# Sequence changes in a nanobody against Vibrio pyridoxamine 5-phosphate oxidase

Target, pyridoxamine 5-phosphate oxidase from Vibrio (possibly a single domain): MSINLSNLSASEKNKIELDKQASFLVWKLREAKAGPDEIDQAAAKIADDEEQASFLESVAKYKRVMGVA

Starting nanobody, numbered sequentially along the chain: QVQLQESGGGSVQAGGSLRLSCVASGSWDSILFVDWYRQAPGKQRELVAGILIYGFTLYGDFVKGRFTISRDNAKNTVYLQMDSLKPEDTAVYYCAAADRRGRRGRYPYWGHGTQVTVSS

A model of the two together, with the target as the first chain:
Amino acid sequence: MSINLSNLSASEKNKIELDKQASFLVWKLREAKAGPDEIDQAAAKIADDEEQASFLESVAKYKRVMGVA
Amino acid sequence: QVQLQESGGGSVQAGGSLRLSCVASGSWDSILFVDWYRQAPGKQRELVAGILIYGFTLYGDFVKGRFTISRDNAKNTVYLQMDSLKPEDTAVYYCAAADRRGRRGRYPYWGHGTQVTVSS
Repeated sequence: MSINLSNLSASEKNKIELDKQASFLVWKLREAKAGPDEIDQAAAKIADDEEQASFLESVAKYKRVMGVA
Repeated sequence: QVQLQESGGGSVQAGGSLRLSCVASGSWDSILFVDWYRQAPGKQRELVAGILIYGFTLYGDFVKGRFTISRDNAKNTVYLQMDSLKPEDTAVYYCAAADRRGRRGRYPYWGHGTQVTVSS
């Protein structure tokens, strides 16, 4: 069985873009250019529950990578 | 492992320009972001600018459009173009990088710094 990664669904593409956004928001938090409210506001704008959960998982990942509480 | 080297510092008159370079050697592909910080005598180190691997940028509030950060992936280099320099910009400028491998701490890699002196 082979997996064709070029056939990503719209939701999968959205999750990739949300991962990039999560990295930026956590980086801003680390550098004191944003407060935690900005992350909460970004999450609130995500209508799809699965995509929102994926975004919050990405936030948690980047907090660990970047050493942010 | 990444090693960082700054260059491009020097002395200029107020209103002048300098371009700083931060050259990374080692595993460029592992870098998540590169930041420029500065430290003047008697002051805490402060963020000047940063660039994330995805192209997002940040600037310290004092920059007010005078500086531009950019990168050249072919040369493993991040640039800081500094225009309209003021005596208050006098400091040692450091580049710092973090990688994606989940290391704890703020910056596992730092350069040695380059002096910028702006005379009135």

All structures and outcomes were predicted rather than measured, and real binding may differ.

(1) Leu52→Ile/Phe56→Leu/Tyr107→Lys was made in the starting design, the initial parent. In CDR2, Leu52 lay against target Ser23, Phe24 and Trp27, and Phe56 against target Lys20 and Phe24; Tyr107 in CDR3 had no stable contact. Computed binding went down. The mutant could not be placed reliably, but losing the ring at 56 may have weakened packing against target Phe24.

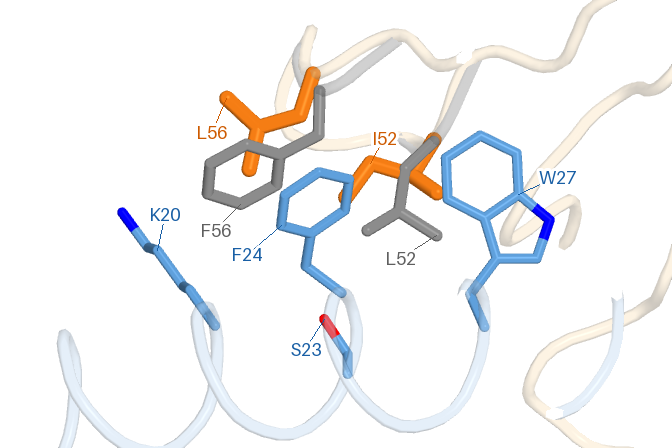
Leu52→Ile/Phe56→Leu on the parent's pose near target Phe24 and Trp27, with old side chains gray, new ones orange and target residues blue. In every panel, a dashed line is a polar contact in that particular model; a bond that most other predictions lack is treated as absent in the text.

(2) Tyr54→Asp/Arg100→Phe/Arg106→Ala replaced a CDR2 ring resting on target Lys20 and two CDR3 arginines that grazed target Val65 and Arg30, respectively. Computed binding fell, and no dependable pose emerged. Aspartate can pair with lysine, but probably could not reproduce a ring's packing along the lysine's hydrocarbon stem.

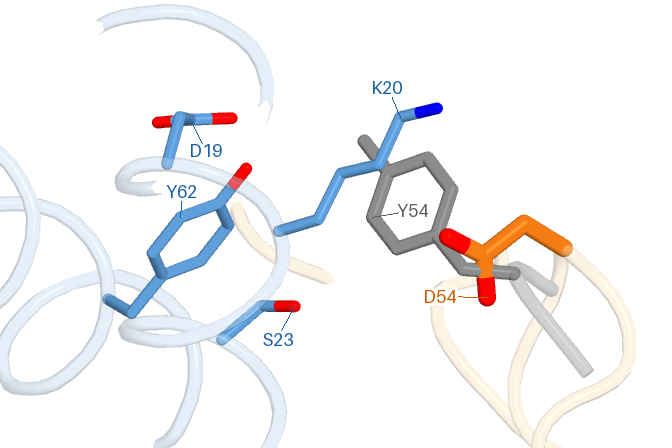
Tyr54→Asp on the parent's pose, near target Asp19 and Lys20.

(3) Tyr54→Ser/Arg103→Pro/Tyr107→Pro removed the same ring from target Lys20 and altered two CDR3 residues without persistent contacts. Computed binding went down, leaving the nanobody's position uncertain. Serine may have been too small to fill the tyrosine's place, although its effect was not separated from that of the prolines.

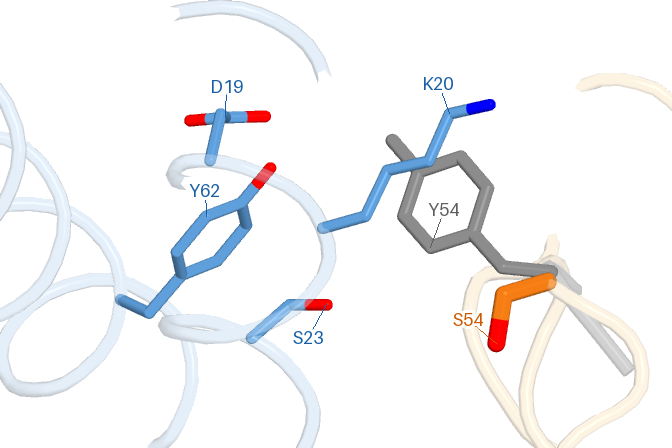
Tyr54→Ser on the parent's pose, near target Lys20 and Tyr62.

(4) Leu52→Tyr/Phe56→Leu/Arg106→Gln changed two CDR2 residues covering target Phe24 and its neighbors, plus an arginine that brushed target Arg30. The result was lower computed binding and no reliable complex. Tyrosine may have crowded position 52, while leucine offered no flat aromatic face at 56.

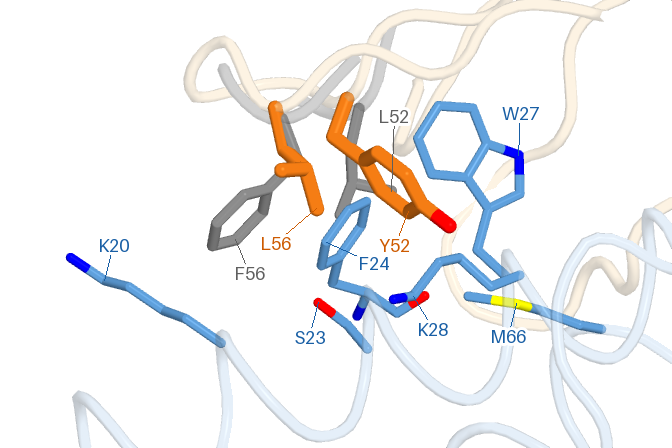
Leu52→Tyr/Phe56→Leu on the parent's pose, near target Phe24 and Trp27.

(5) Leu32→Tyr/Asp35→Tyr/Leu52→Asp extended the changes into CDR1. Leu32 touched target Tyr62 and Met66, Asp35 hydrogen-bonded to target Trp27, and Leu52 lay against that same tryptophan. Computed binding dropped. No trustworthy pose was found; two bulky tyrosines may have fitted poorly, and burying a charge at 52 would probably be costly.

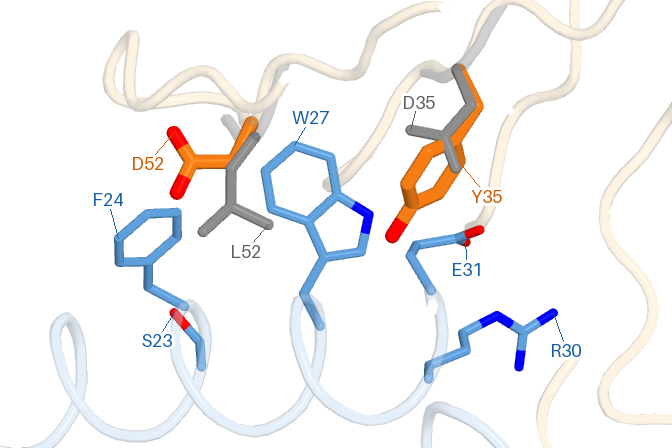
Asp35→Tyr/Leu52→Asp on the parent's pose, near target Trp27 and Glu31.

(6) Leu32→Ile/Ile51→Asp/Tyr59→Val altered the leucine on target Tyr62 and Met66 and two CDR2 residues. Ile51 skimmed target Trp27, and the Tyr59 backbone hydrogen-bonded to target Lys33. Computed binding declined, with no settled placement. Position 51 usually faces a nanobody's core, so a charge there may have disturbed the loop.

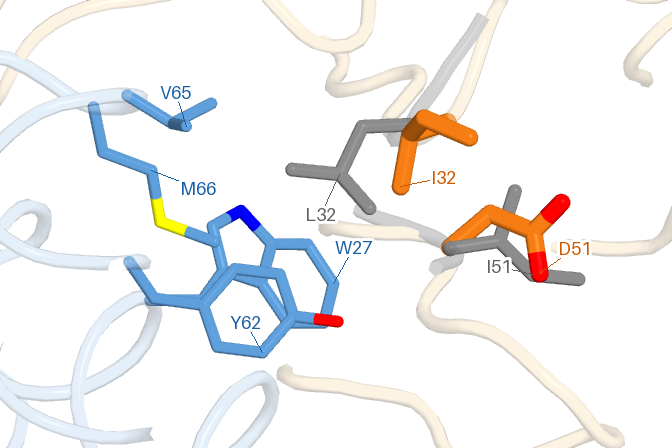
Leu32→Ile/Ile51→Asp on the parent's pose, near target Trp27, Tyr62 and Met66.

(7) Thr57→Ile/Ala98→Leu/Arg104→Asn changed a CDR2 threonine in marginal contact with target Phe24 and Trp27, and two CDR3 residues with no consistent partner. Computed binding went up, and this mutant became the parent. Leu98 now reached target Met66, whereas Ile57 remained peripheral and Asn104 had no stable contact. The added hydrophobic packing was a plausible cause, though it was not tested alone.

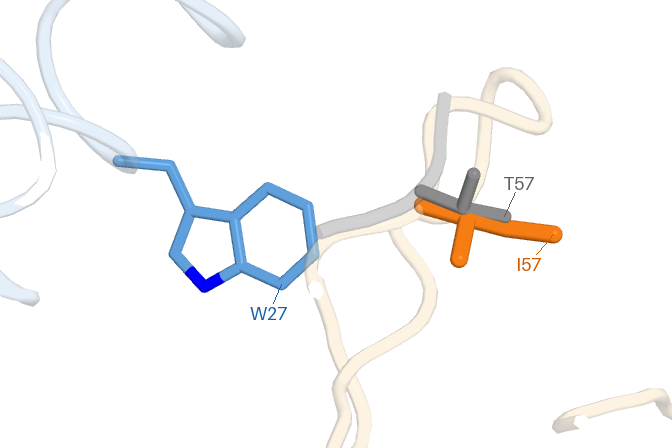
Thr57→Ile beside target Trp27.

(8) Leu32→Asn/Tyr59→Lys/Leu98→Ile replaced both leucines touching target Met66 and the residue whose backbone bonded to target Lys33. Computed binding went down sharply, and the pose became unreliable. Polar asparagine probably suited the methionine poorly, and the new lysine may have been repelled by target Lys33.

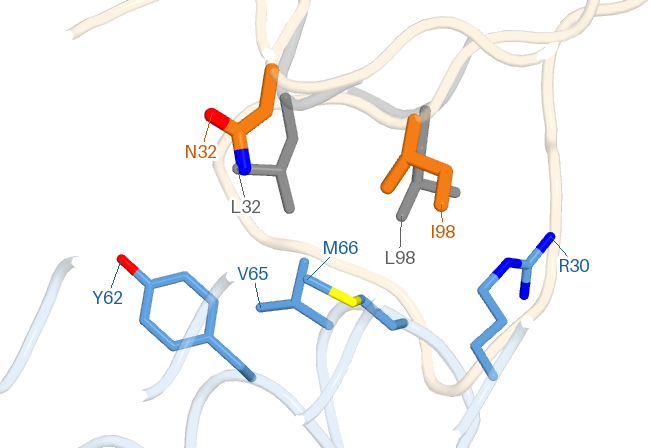
Leu32→Asn/Leu98→Ile on the parent's pose, near target Tyr62 and Met66.

(9) Phe33→Ile/Phe56→Tyr/Tyr107→Pro changed one residue in each CDR. Phe33 lay among target Trp27, Arg30 and Met66, Phe56 met target Lys20 and Phe24, and Tyr107 had no regular partner. Computed binding rose, making this the new parent. Ile33 kept the tryptophan and methionine contacts, and Tyr56 retained both of its predecessor's. Elsewhere, binder Asn104 gained a backbone-to-backbone hydrogen bond with target Arg64, while binder Leu32 lost target Met66. A smaller residue at 33 or a stiffer backbone at 107 may have let CDR3 settle against the target.

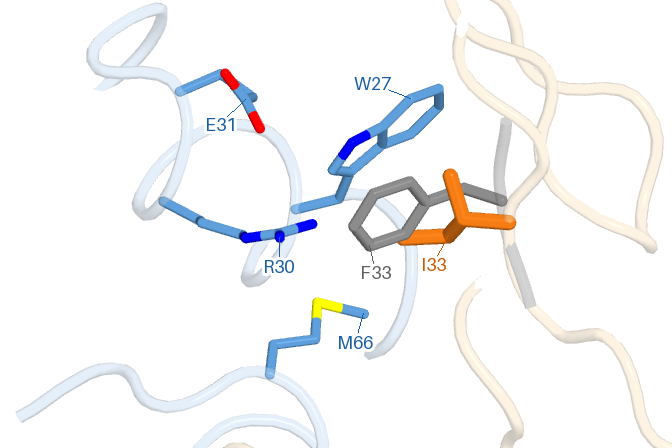
Phe33→Ile among target Trp27, Arg30 and Met66.

(10) Tyr54→Ser/Tyr56→Leu/Ile57→Thr removed two CDR2 rings that together covered target Lys20, Ser23 and Phe24, and restored the peripheral threonine. A large fall in computed binding followed. Although the mutant could not be positioned with confidence, the result agreed with earlier signs that this patch favored aromatic side chains.

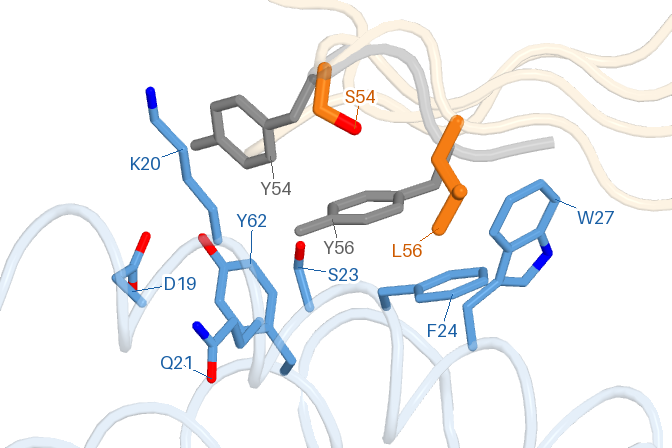
Tyr54→Ser/Tyr56→Leu on the parent's pose, near target Lys20, Ser23 and Phe24.

(11) Tyr54→Ser/Arg103→Tyr/Asn104→Phe took the ring off target Lys20 and Ser23 and added two rings to CDR3, where Arg103 grazed target Arg64 and Asn104 bonded to its backbone. Computed binding dropped steeply, without a credible pose. The new rings apparently could not compensate for Tyr54 and may also have displaced CDR3.

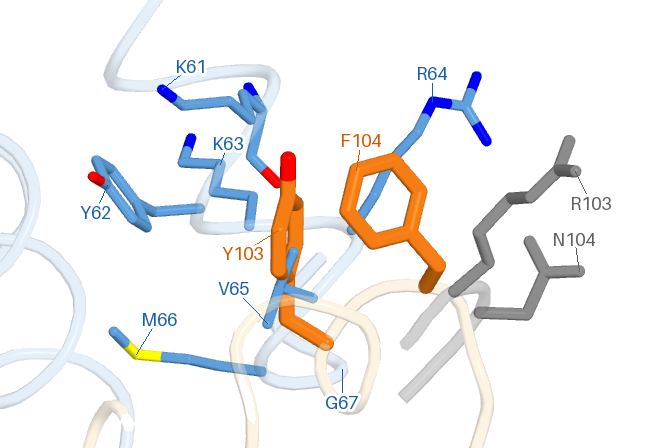
Arg103→Tyr/Asn104→Phe on the parent's pose, near target Arg64 and Val65.

(12) In Ile33→Pro/Asp35→Ser/Leu58→Phe, the outgoing isoleucine touched target Trp27 and Met66, and the aspartate sat near the like charge of target Glu31. Leu58 in CDR2 nestled among target Phe24, Trp27, Lys28, Glu31 and Lys33. Computed binding went far down, and placement was uncertain. Any relief of charge repulsion was presumably outweighed by backbone strain from proline or crowding by phenylalanine.

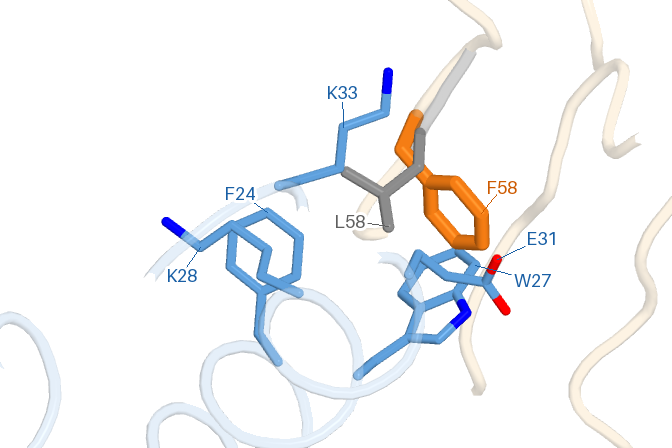
Leu58→Phe on the parent's pose, near target Trp27, Lys28 and Glu31.

(13) Gly50→Asn/Tyr54→Phe/Gly105→Lys removed the hydroxyl from the ring on target Lys20 and Ser23 and replaced two glycines. Gly50 in CDR2 lightly touched target Trp27, and Gly105 in CDR3 shared a backbone hydrogen bond with target Arg64. The mutant had much lower computed binding and no dependable pose. Either glycine site may have lacked room for a side chain, or the hydroxyl may have mattered.

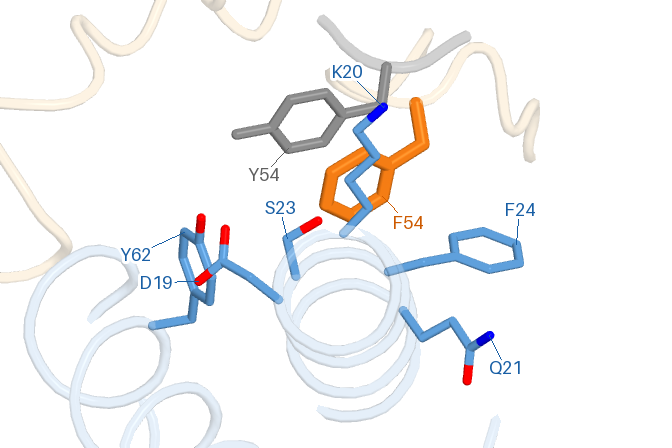
Tyr54→Phe on the parent's pose, near target Lys20, Ser23 and Tyr62.

(14) Ile51→Met/Leu52→Ile/Tyr56→Arg was confined to CDR2. Ile51 brushed target Trp27, Leu52 met target Ser23, Phe24 and Trp27, and Tyr56 covered target Lys20 and Phe24. Computed binding fell markedly. Met51 stayed marginal, but Ile52 lost target Phe24, Arg56 lost target Lys20, and the unchanged Tyr54 lost target Ser23. Putting a positive charge in place of a ring beside the lysine may have loosened the loop's fit.

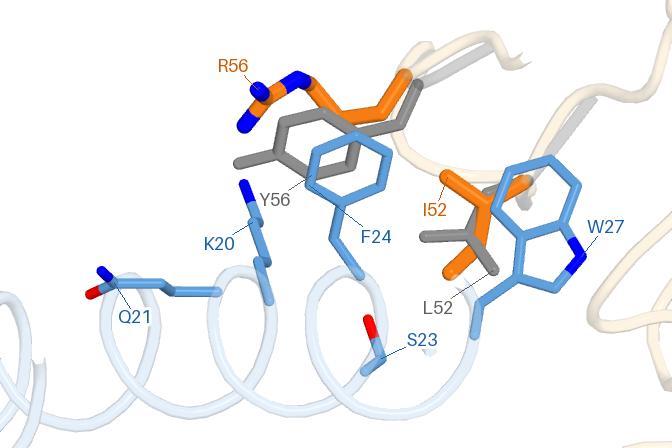
Leu52→Ile/Tyr56→Arg near target Lys20, Phe24 and Trp27.

(15) Ile33→Val/Tyr54→Ser/Arg100→Leu shortened the residue on target Trp27 and Met66, removed the ring on target Lys20 and Ser23, and replaced an arginine skimming target Val65. Computed binding went down substantially. No reliable structure was available, but the smaller side chains at 33 and 54 probably left both patches underfilled.

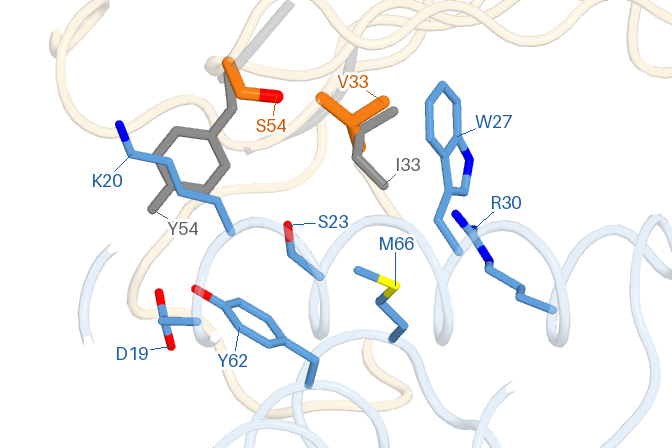
Ile33→Val/Tyr54→Ser on the parent's pose, near target Lys20, Trp27 and Met66.

(16) Leu32→Tyr/Leu52→Val/Leu58→Tyr exchanged three leucines, the first touching target Tyr62 and the others sharing target Phe24 and Trp27. The loss of computed binding was large, and the pose was unresolved. As in mutants 5 and 12, a ring at 32 or 58 may have been too bulky.

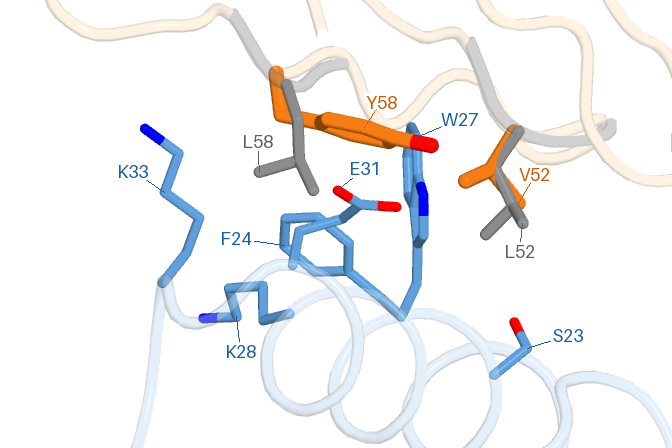
Leu52→Val/Leu58→Tyr on the parent's pose, near target Phe24, Trp27 and Lys28.

(17) Asp35→Asn/Leu52→Ser/Tyr56→His changed the acid near target Glu31, the leucine on target Ser23, Phe24 and Trp27, and the ring on target Lys20 and Phe24. Computed binding went up, and the mutant became the parent. Asn35 hydrogen-bonded to target Trp27 and Glu31. Ser52 touched only the tryptophan, which His56 now also reached while keeping the old ring's contacts. Framework Tyr37 gained hydrogen bonds to target Arg30 and Glu31, and binder Leu98 shifted from target Met66 to Arg30. The neutral amide likely turned a repulsion into a hydrogen bond, and serine may have made room for histidine, but no change was isolated.

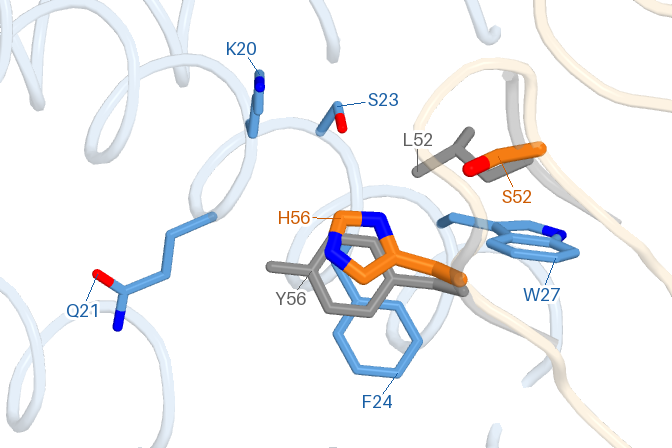
Leu52→Ser/Tyr56→His near target Lys20, Phe24 and Trp27.

(18) Ile33→Val/Tyr54→Ala/Ile57→Thr made three side chains smaller. Ile33 touched target Trp27 and Met66, Tyr54 lay on target Lys20 and Ser23 and by now hydrogen-bonded to target Tyr62, and Ile57 was peripheral. Computed binding went down sharply. Val33 no longer reached the methionine, Ala54 held no lasting contact, and Thr57 stayed marginal; binder His56 also lost target Trp27. Reduced packing across both CDR1 and CDR2 was the likely cause.

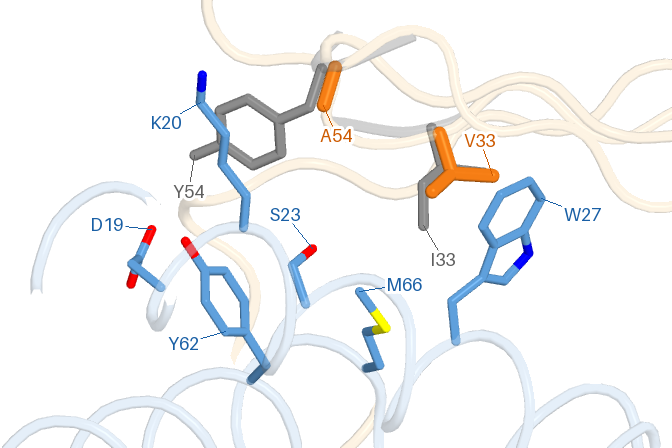
Ile33→Val/Tyr54→Ala near target Lys20, Trp27, Tyr62 and Met66.

The best design was mutant 17, which also carried the changes of mutants 7 and 9, with histidine superseding tyrosine at 56. Its computed binding was far above that of the starting design, and its interface was predicted with confidence.

Final sequence: QVQLQESGGGSVQAGGSLRLSCVASGSWDSILIVNWYRQAPGKQRELVAGISIYGHILYGDFVKGRFTISRDNAKNTVYLQMDSLKPEDTAVYYCAALDRRGRNGRPPYWGHGTQVTVSS

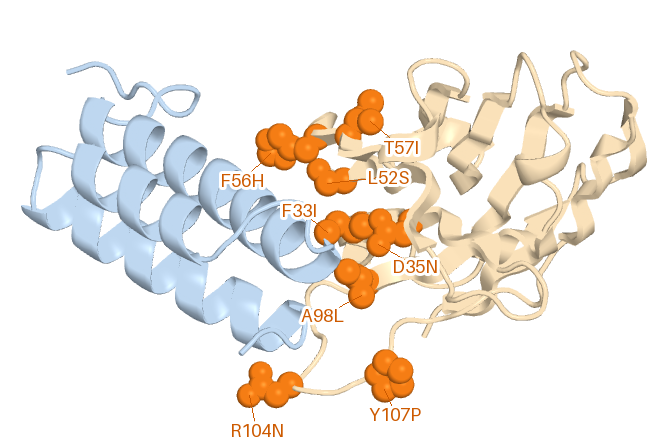
The final complex, with the target pale blue, the binder pale orange and side chains that differ from the start as orange spheres.

The predictions favored a binder that closely covered the target helix from Lys20 to Glu31, particularly Trp27. In CDR2, this meant tyrosine at 54 for packing and a hydrogen bond, an aromatic ring such as histidine at 56, and leucine at 58, while a small serine sufficed at 52. In CDR1, they favored Leu32 and Ile33 against target Tyr62 and Met66, respectively, and neutral asparagine at 35 facing target Trp27 and Glu31. Support came from binder Tyr37, Leu47 and Leu98 around target Arg30 and Glu31, from the Tyr59 backbone and an Asp61 salt bridge at target Lys33, and from the Asn104 backbone at target Arg64.

The predictions disfavored mutants that replaced binder Tyr54 or Leu32, removed the ring at 56, put a ring at 58, or placed valine or proline at 33. Because every mutant combined three changes, these preferences for individual positions remained inferences.